Fitting an antibody to a DUF2922 domain protein

How does an antibody hold a surface where greasy side chains lie among charges and exposed backbone? That was the problem posed by this site on a DUF2922 domain-containing protein from Lactiplantibacillus. A strand, a helix and the adjoining loops offered leucines and aromatic rings to cover, with polar groups nearby that would need partners if they lost their water. Every structure and binding outcome described here was computed, and none was measured.

The target sequence: MKTLDLSFKTSTNKVHHLKLHYANDNLSKDVVSKAMADLAATKLFVKDGENLVAEPLAAKYVETIETPIVTAPKA

The starting antibody Fv: VH: QVQLKESGPDLVQPSQTLSLTCTVSGFSLTDYYIHWVRQPPGKGLEWVGTLDYEGDASYNSALKSRLSISRDTSKNQVFLKLSSLETEDTAMYYCTRFGEDDEGLLGLSYWGQGTSVTVSS VL: DIQMTQTTSSLSASLGDRVTFSCRASQDESLLYNWYQQKPDGTVKLLIFYTFFLHSGVPSRFSGSGSGTDYSLTIANLEQEDFATYFCQQLKKNSSTFGSGTKLEIK

Modelled complex:
Amino acid sequence: MKTLDLSFKTSTNKVHHLKLHYANDNLSKDVVSKAMADLAATKLFVKDGENLVAEPLAAKYVETIETPIVTAPKA
Amino acid sequence: QVQLKESGPDLVQPSQTLSLTCTVSGFSLTDYYIHWVRQPPGKGLEWVGTLDYEGDASYNSALKSRLSISRDTSKNQVFLKLSSLETEDTAMYYCTRFGEDDEGLLGLSYWGQGTSVTVSS
Amino acid sequence: DIQMTQTTSSLSASLGDRVTFSCRASQDESLLYNWYQQKPDGTVKLLIFYTFFLHSGVPSRFSGSGSGTDYSLTIANLEQEDFATYFCQQLKKNSSTFGSGTKLEIK
């Protein structure tokens, strides 16, 4: 399953990542950009006085692929 | 392991004050928003109020004049008080946590099992 | 205050069907729009975050869409566990509003 990784600059100039599952990996740039702007507008992601999603930075899909090389024989 | 558990009286009378407790474990109340949500019998979910990570509360406008939400972080407890009870306040009451997990995975939502409150004379 | 309207109180469908649930916000605001599933035992689970993002562990046969005031949830290839009640929600910093719910019943 692919994960959408949204990165933001925090209110103290650090980088924070929000991770989202998504069934469709064909989201347009405009849709993803609007989603990041909307998330920033909610103010729901504040910890210890720091806004974790103050400024959108980037978005990418992340997928982990496991390719078995060795599998133990079944008894 | 994140858990939320609601507790309080199951039967109260009109005009009394409802006092509910949400006891949390597996996380700090200073890191997450806690929501109270209720569901009257046979009806949908109704947001009651929210306590932010700093302990400031916000309330459903229809309930605001009768409602108080607070916490004790040392006991891992969030409190709901609803005064001047009416029979329409009969509902299942839930506390919930919304946000990201420790790994930044967004969309996690943890709900308590709920506590049933009946307001009846 | 924002109202979230789900005009359909129940839907009937068969296993393998595709169904779509509708939800309308009374105002067009930049807010989070989520979908929840409530099983008959009362258990509530988040399905969709921000219109179309799947919550962890939700099967890909679930999808969401919408913009402005009109939002929808679609379940493709219905399975037995999908027969439940579905609620939309509008969430912002210090407020939330739920729709009245749509019950999905087996035909």

Numbering runs sequentially along each chain, without an antibody numbering scheme. Antibody residues carry VH or VL, and residues without a prefix belong to the target. Each variant was built on and compared with the baseline, the best design up to that point.

The first variant carried VL Leu54Val, in CDR-L2, where the leucine rested against Ala23. The change was predicted to be tolerated, and the baseline stayed. Valine only grazed His21, Tyr22 and Ala23, while VH Leu106 picked up Leu39. The leucine's contact with this target loop was probably worth little.

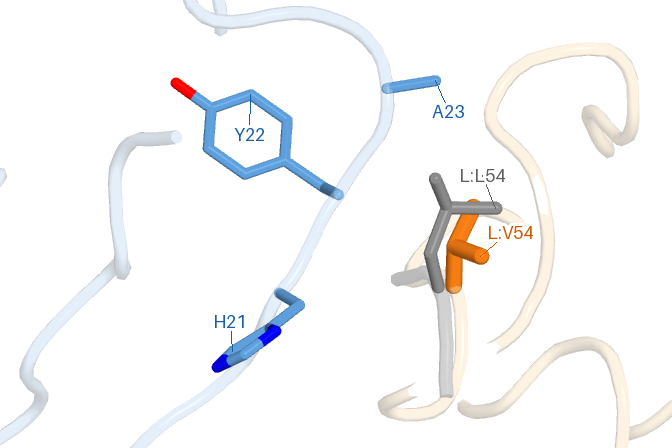
VL Leu54Val beside His21, Tyr22 and Ala23, with the old side chain gray, the new one orange and target residues blue. In every panel, a dashed line is a polar contact in that particular model; the text counts only contacts that most of the models share.

Next came VH Tyr53Asn/Glu54Asn with VL Ser30Asp/Phe53Tyr. VH Tyr53 had touched Val46, and VL Phe53 had nestled among Leu4, Leu20, Tyr22, Leu27 and Ala35; the other two had no lasting contact. Predicted affinity fell sharply. No reliable pose emerged, so the cause could not be located, although two nonpolar contacts had been made more polar at once.

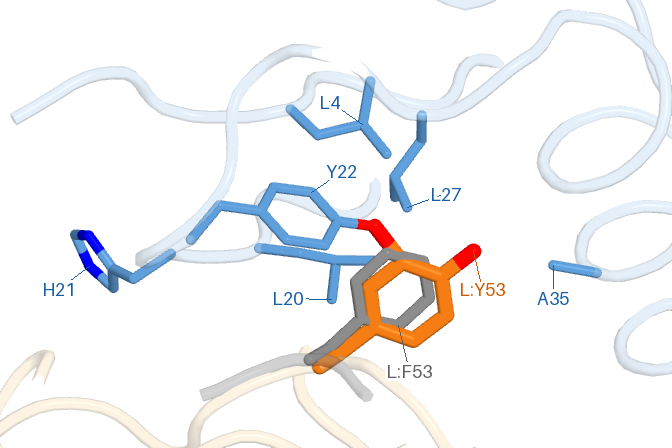
VL Phe53Tyr with Leu4, Leu20, Tyr22, Leu27 and Ala35.

VL Phe49Trp/Phe53Gly/Leu91Val/Lys93Asp altered the same VL Phe53, along with framework VL Phe49, which covered Leu20 and Leu39, and the CDR-L3 residues VL Leu91 and VL Lys93, which met Leu44 and Lys43 respectively. The set was predicted to impair binding, and its placement was uncertain. Glycine may have left a hydrophobic hollow unfilled, but the larger ring, shorter branch or reversed charge could also have contributed.

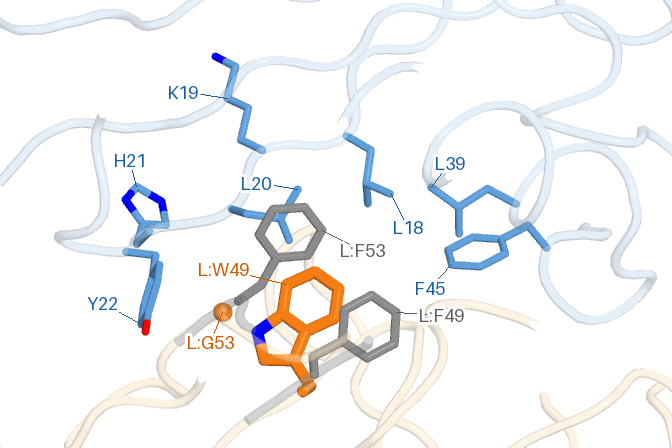
VL Phe53Gly and VL Phe49Trp near Leu20, Tyr22, Leu39 and Phe45.

Another variant joined VH Tyr53Val/Gly104Ala/Leu106Val to VL Tyr50Glu. Besides the VH Tyr53 contact with Val46, this involved CDR-H3, where VH Gly104 and VH Leu106 made backbone hydrogen bonds with Lys19 and the leucine lay against Leu18, Leu20 and Phe45. VL Tyr50 sat on Ala35 and hydrogen-bonded to Asp38. The combination was predicted to be damaging and gave no dependable pose. A glutamate facing Asp38 was one plausible liability among the changes.

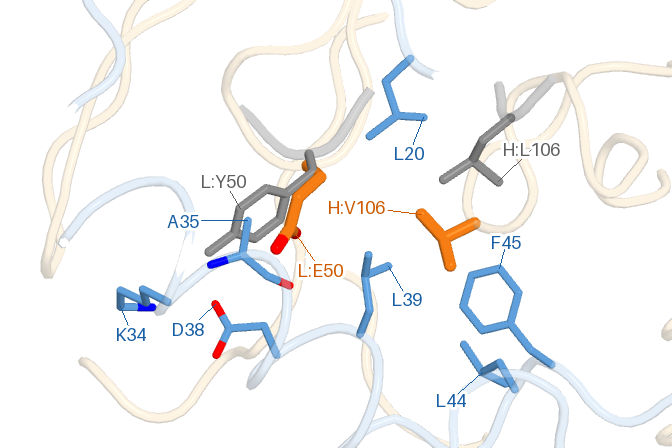
VL Tyr50Glu and VH Leu106Val with Leu20, Ala35, Asp38, Leu39 and Phe45.

VL Phe53Tyr was then tried alone, adding a hydroxyl to the ring enclosed by Leu4, Leu20, Tyr22, Leu27 and Ala35. This was predicted to diminish binding. The complex could not be modelled with confidence, but the likely difficulty was that this largely nonpolar pocket offered the hydroxyl neither room nor a good partner.

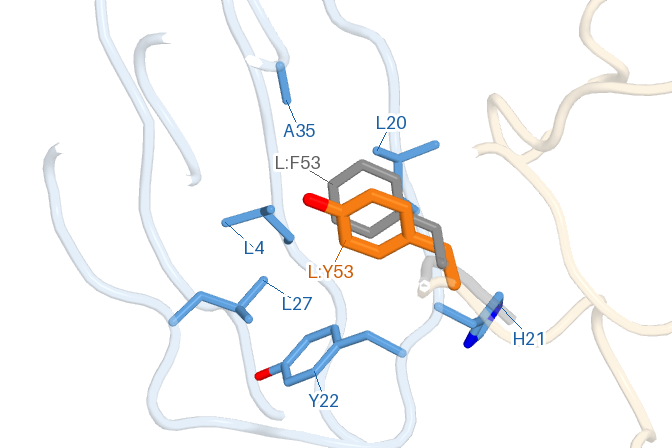
VL Phe53Tyr amid Leu4, Leu20, Tyr22, Leu27 and Ala35.

VL Ser56Thr added a methyl group to a CDR-L2 residue that just brushed His21. Predicted affinity was essentially unchanged. Threonine brushed the histidine in the same way, as might be expected at the rim of an interface.

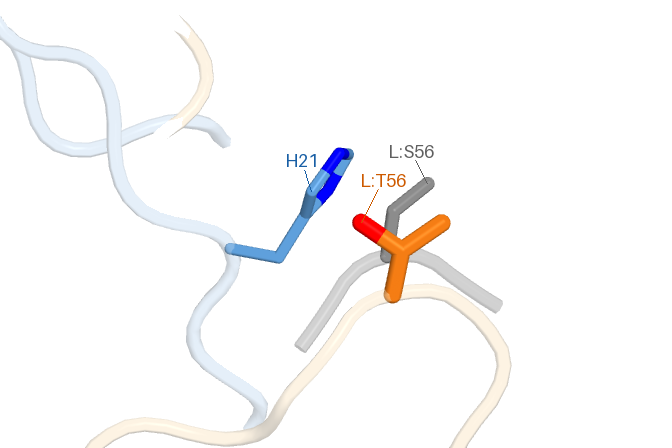
VL Ser56Thr next to His21.

With VH Gly104Trp, the largest side chain replaced the glycine whose backbone bonded to Lys19. Predicted affinity fell, and no trustworthy pose was found. The rigid indole was probably too bulky to fit while CDR-H3 lay along the target strand.

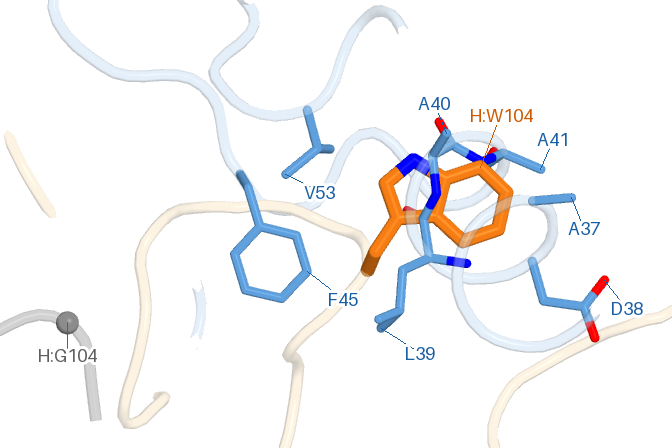
VH Gly104Trp laid onto the earlier design's pose, with Asp38, Leu39, Phe45 and Val53.

VL Leu54Ser put a small polar residue in place of the leucine against Ala23. It was predicted to be tolerated. Serine made only glancing contact with Leu20 and His21, and VL Ser56 settled closer to His21. Together with the valine, this suggested that the position did not need a large hydrophobic group.

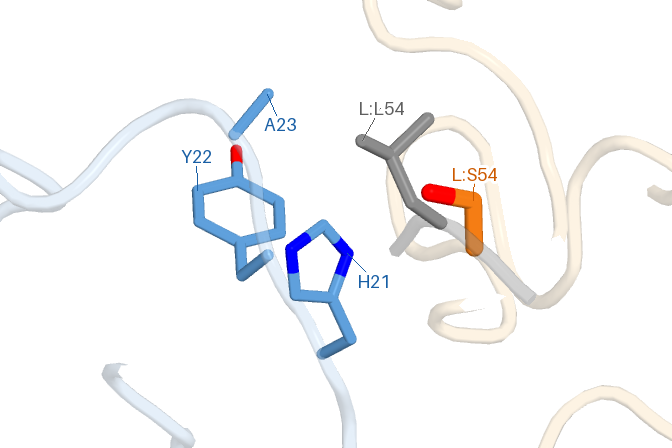
VL Leu54Ser beside His21, Tyr22 and Ala23.

The following variant combined VH Tyr53Arg/Glu100Leu/Gly104Tyr with VL Phe53Arg. VH Glu100 had hydrogen-bonded to His16 and touched Leu18; the others held Val46, the Lys19 backbone and the Leu4 pocket, respectively. These changes were predicted to impair binding severely, leaving no credible pose. A charge in that pocket and a large ring at VH 104 were both reasonable suspects, though neither was isolated.

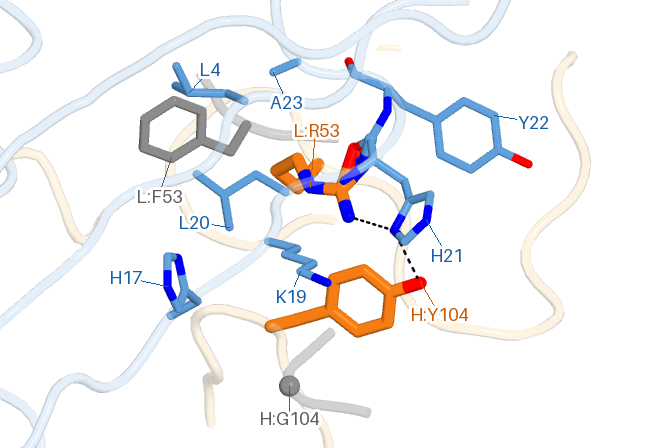
VL Phe53Arg and VH Gly104Tyr near Leu4, Lys19, Leu20 and Tyr22.

VH Leu105Tyr changed a CDR-H3 residue that leaned on His21. Predicted binding stayed about level. Tyrosine kept His21 and also reached Thr3 and Lys19, but covering more of this polar surface apparently brought no net return.

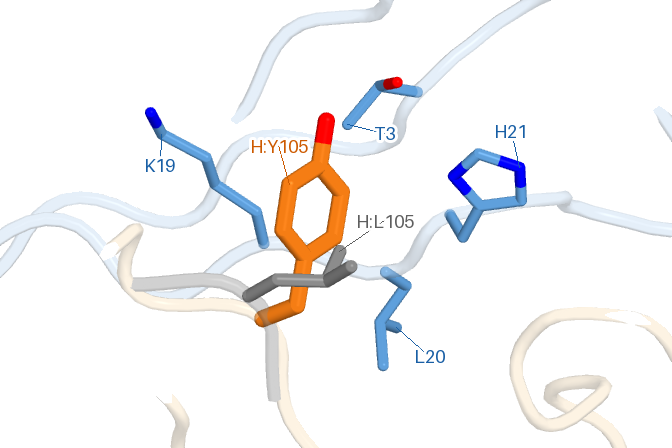
VH Leu105Tyr with Thr3, Lys19, Leu20 and His21.

VH Gly104Leu returned to the glycine paired with the Lys19 backbone. This change was predicted to be tolerated, without displacing the baseline. The antibody shifted, the leucine met Leu18 and Phe45 in place of that backbone bond, and VL Tyr50 reached Leu39. Meanwhile VH Asp31 lost its packing against Lys47, and the hydrogen bonds from VH Glu100 to His16 and VL Tyr50 to Asp38 disappeared. Unlike tryptophan, leucine could be accommodated, seemingly by trading polar contacts for nonpolar ones.

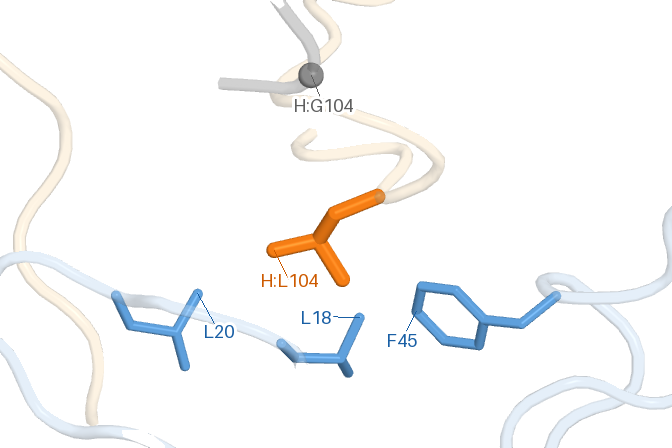
VH Gly104Leu with Leu18, Leu20 and Phe45, the old binder laid onto the new pose.

VL Phe53Met offered a flexible side chain to the pocket of Leu4, Leu20, Tyr22, Leu27 and Ala35. Predicted affinity hardly moved. Methionine retained only Leu4 and Leu20, while VL Ser30 gained a hydrogen bond to Asp38 and VL Ser56 contacted His21. Set beside the tyrosine result, this implied that nonpolar character mattered more here than an aromatic ring.

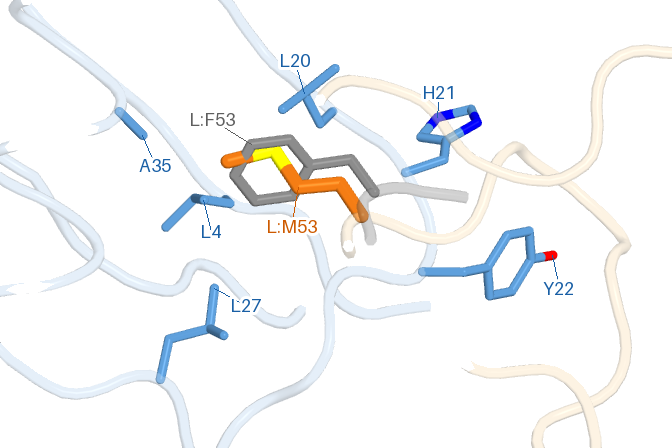
VL Phe53Met among Leu4, Leu20, Tyr22, Leu27 and Ala35.

VL Leu91His placed a polar ring where the leucine had met Leu44. The change was predicted to be neutral. Histidine scarcely reached Leu44, so that contact was probably dispensable, perhaps because VH Tyr33 also covered this target residue.

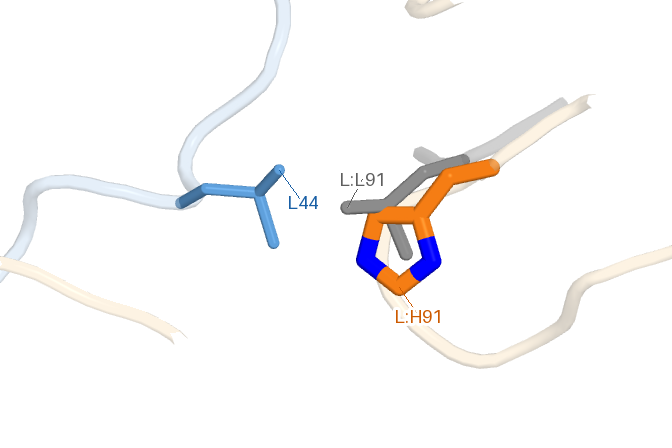
VL Leu91His beside Leu44.

VH Gly104Glu was then combined with VL Phe52Met/Phe53Ala/Lys92Ile. The glycine had bonded to Lys19, VL Phe52 had covered Tyr22, Leu27 and Val31 beside the VL Phe53 pocket, and VL Lys92 had skimmed Leu44. The variant was predicted to diminish binding, and its pose was unresolved. Removing both neighbouring rings may have stripped too much nonpolar surface, though the new charge near the strand could also have mattered.

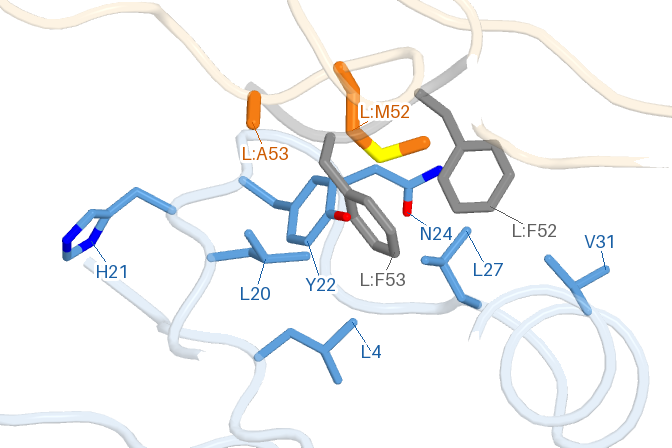
VL Phe53Ala and VL Phe52Met with Leu4, Leu20, Tyr22, Leu27 and Val31.

In VH Tyr33Phe/Leu106Phe with VL Ser30Arg/Lys93Arg, the starting contacts were VH Tyr33 on Leu44, VH Leu106 on Leu18, Leu20, Phe45 and the Lys19 backbone, and VL Lys93 on Lys43. VL Ser30 had no steady partner. The set was predicted to improve binding and became the baseline. VH Phe33 kept Leu44, and VH Phe106 lay against Leu18 and Phe45, giving up Leu20 and the backbone bond. VL Arg30 formed a salt bridge with Asp38, while VL Arg93 hydrogen-bonded to the Lys43 backbone and also touched Leu44. The arginines' reach and the rings' fit may all have helped; no single change could be credited.

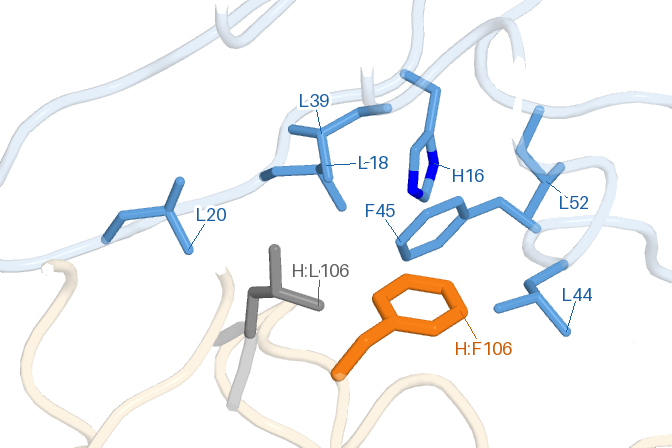
VH Leu106Phe with Leu18, Leu20, Leu39 and Phe45.

On that baseline came VH Phe33Val/Phe106Ser with VL Arg30Lys/Phe49Leu. These residues had engaged, in order, Leu44; Leu18 and Phe45; Asp38; and Leu20, Leu39 and Phe45. Predicted affinity fell. The valine and serine made no stable contact, the lysine barely reached Asp38, and the leucine only skimmed Leu20. VL Tyr50 gained Leu39 and Phe45 but lost Ala35 and its bond to Asp38, and VL Leu32 left Leu44. The smaller side chains, taken together, appeared unable to span the site.

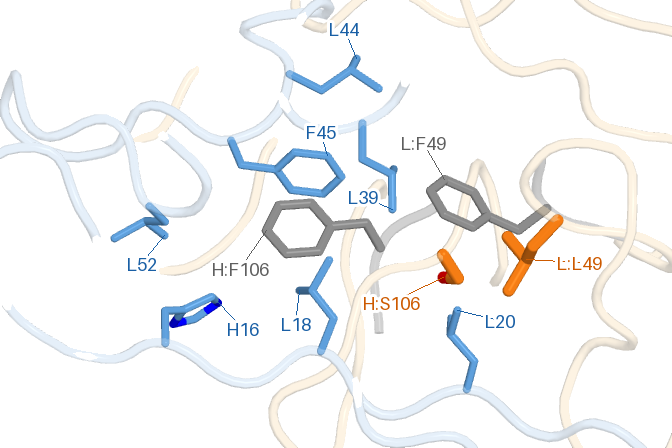
VH Phe106Ser and VL Phe49Leu near Leu18, Leu20, Leu39 and Phe45.

VH Leu105Gly removed a side chain that in this baseline rested on Lys19 and Leu20. The change was predicted to boost binding and was carried forward. Glycine itself had no persistent contact, but the pose shifted. VH Asp101 gained a hydrogen bond involving the backbone with His16 and a salt bridge with Lys47, and VH Asp102 paired backbone to backbone with Lys19. Lost were the VH Glu100 bond to His16 and the contacts of VL Leu32 with Leu44 and VL Phe49 with Leu39. Since tyrosine had made little difference here, the gain plausibly came from glycine letting the loop resettle along the strand.

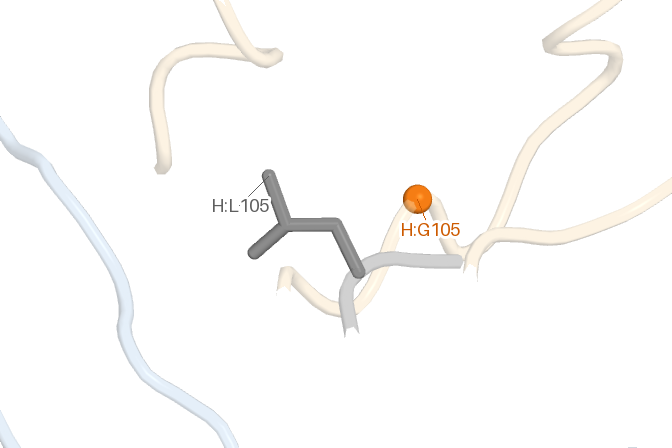
VH Leu105Gly, the old binder laid onto the new pose, with no target residue near enough to be drawn.

VH Phe98Met changed a CDR-H3 ring that now lay against Leu44 and Phe45. It was predicted to be damaging, and the baseline stood. Methionine kept Leu44 but lost Phe45, suggesting that a broad, flat ring was needed to cover both.

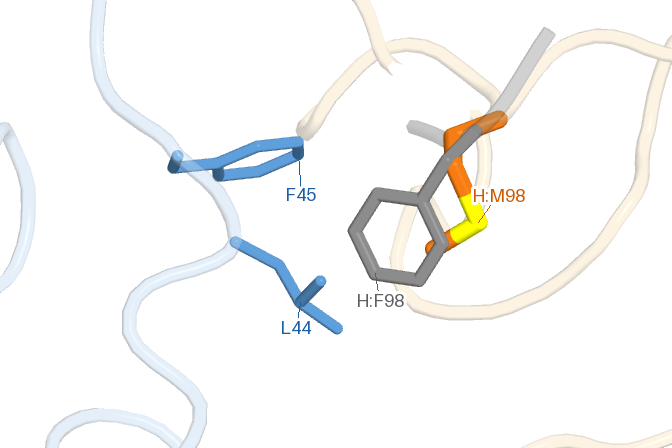
VH Phe98Met with Leu44 and Phe45.

The best design overall therefore carried VH Tyr33Phe/Leu105Gly/Leu106Phe and VL Ser30Arg/Lys93Arg. It was predicted to bind far better than the start, although confidence in its modelled interface was only moderate.

Its sequence: VH: QVQLKESGPDLVQPSQTLSLTCTVSGFSLTDYFIHWVRQPPGKGLEWVGTLDYEGDASYNSALKSRLSISRDTSKNQVFLKLSSLETEDTAMYYCTRFGEDDEGGFGLSYWGQGTSVTVSS VL: DIQMTQTTSSLSASLGDRVTFSCRASQDERLLYNWYQQKPDGTVKLLIFYTFFLHSGVPSRFSGSGSGTDYSLTIANLEQEDFATYFCQQLKRNSSTFGSGTKLEIK

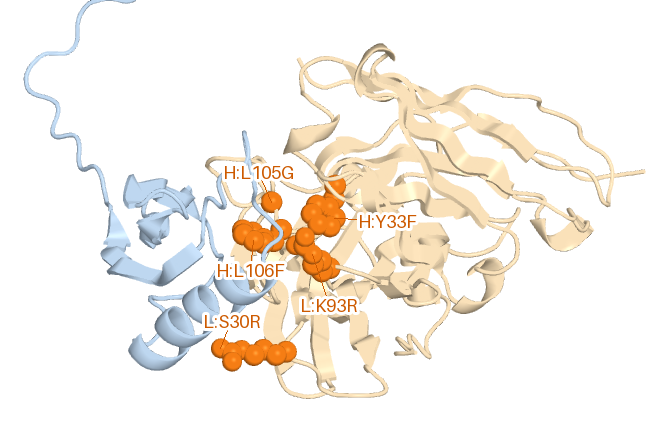
The whole final complex, with the target pale blue, the binder pale orange and side chains differing from the start as orange spheres.

What did this target want? The predictions favored nonpolar cover for two patches. At Leu4 and Leu20, VL 53 took phenylalanine or methionine, with VL Phe49 and VL Phe52 alongside. Across Leu18, Leu39, Leu44 and Phe45, the favored design used phenylalanines at VH 33, 98 and 106, of which only VH 98 was tested alone. Around those patches, it placed VL Arg30 and VL Tyr50 at Asp38, VL Arg93 at the Lys43 backbone and VH Asp101 at Lys47, with glycine at VH 105 apparently freeing CDR-H3 to follow the strand. VL 54, 56 and 91 were forgiving of the substitutions tried. The predictions argued against a hydroxyl on the VL 53 ring, tryptophan at VH 104, methionine in place of the VH 98 ring, and shrinking several central side chains together.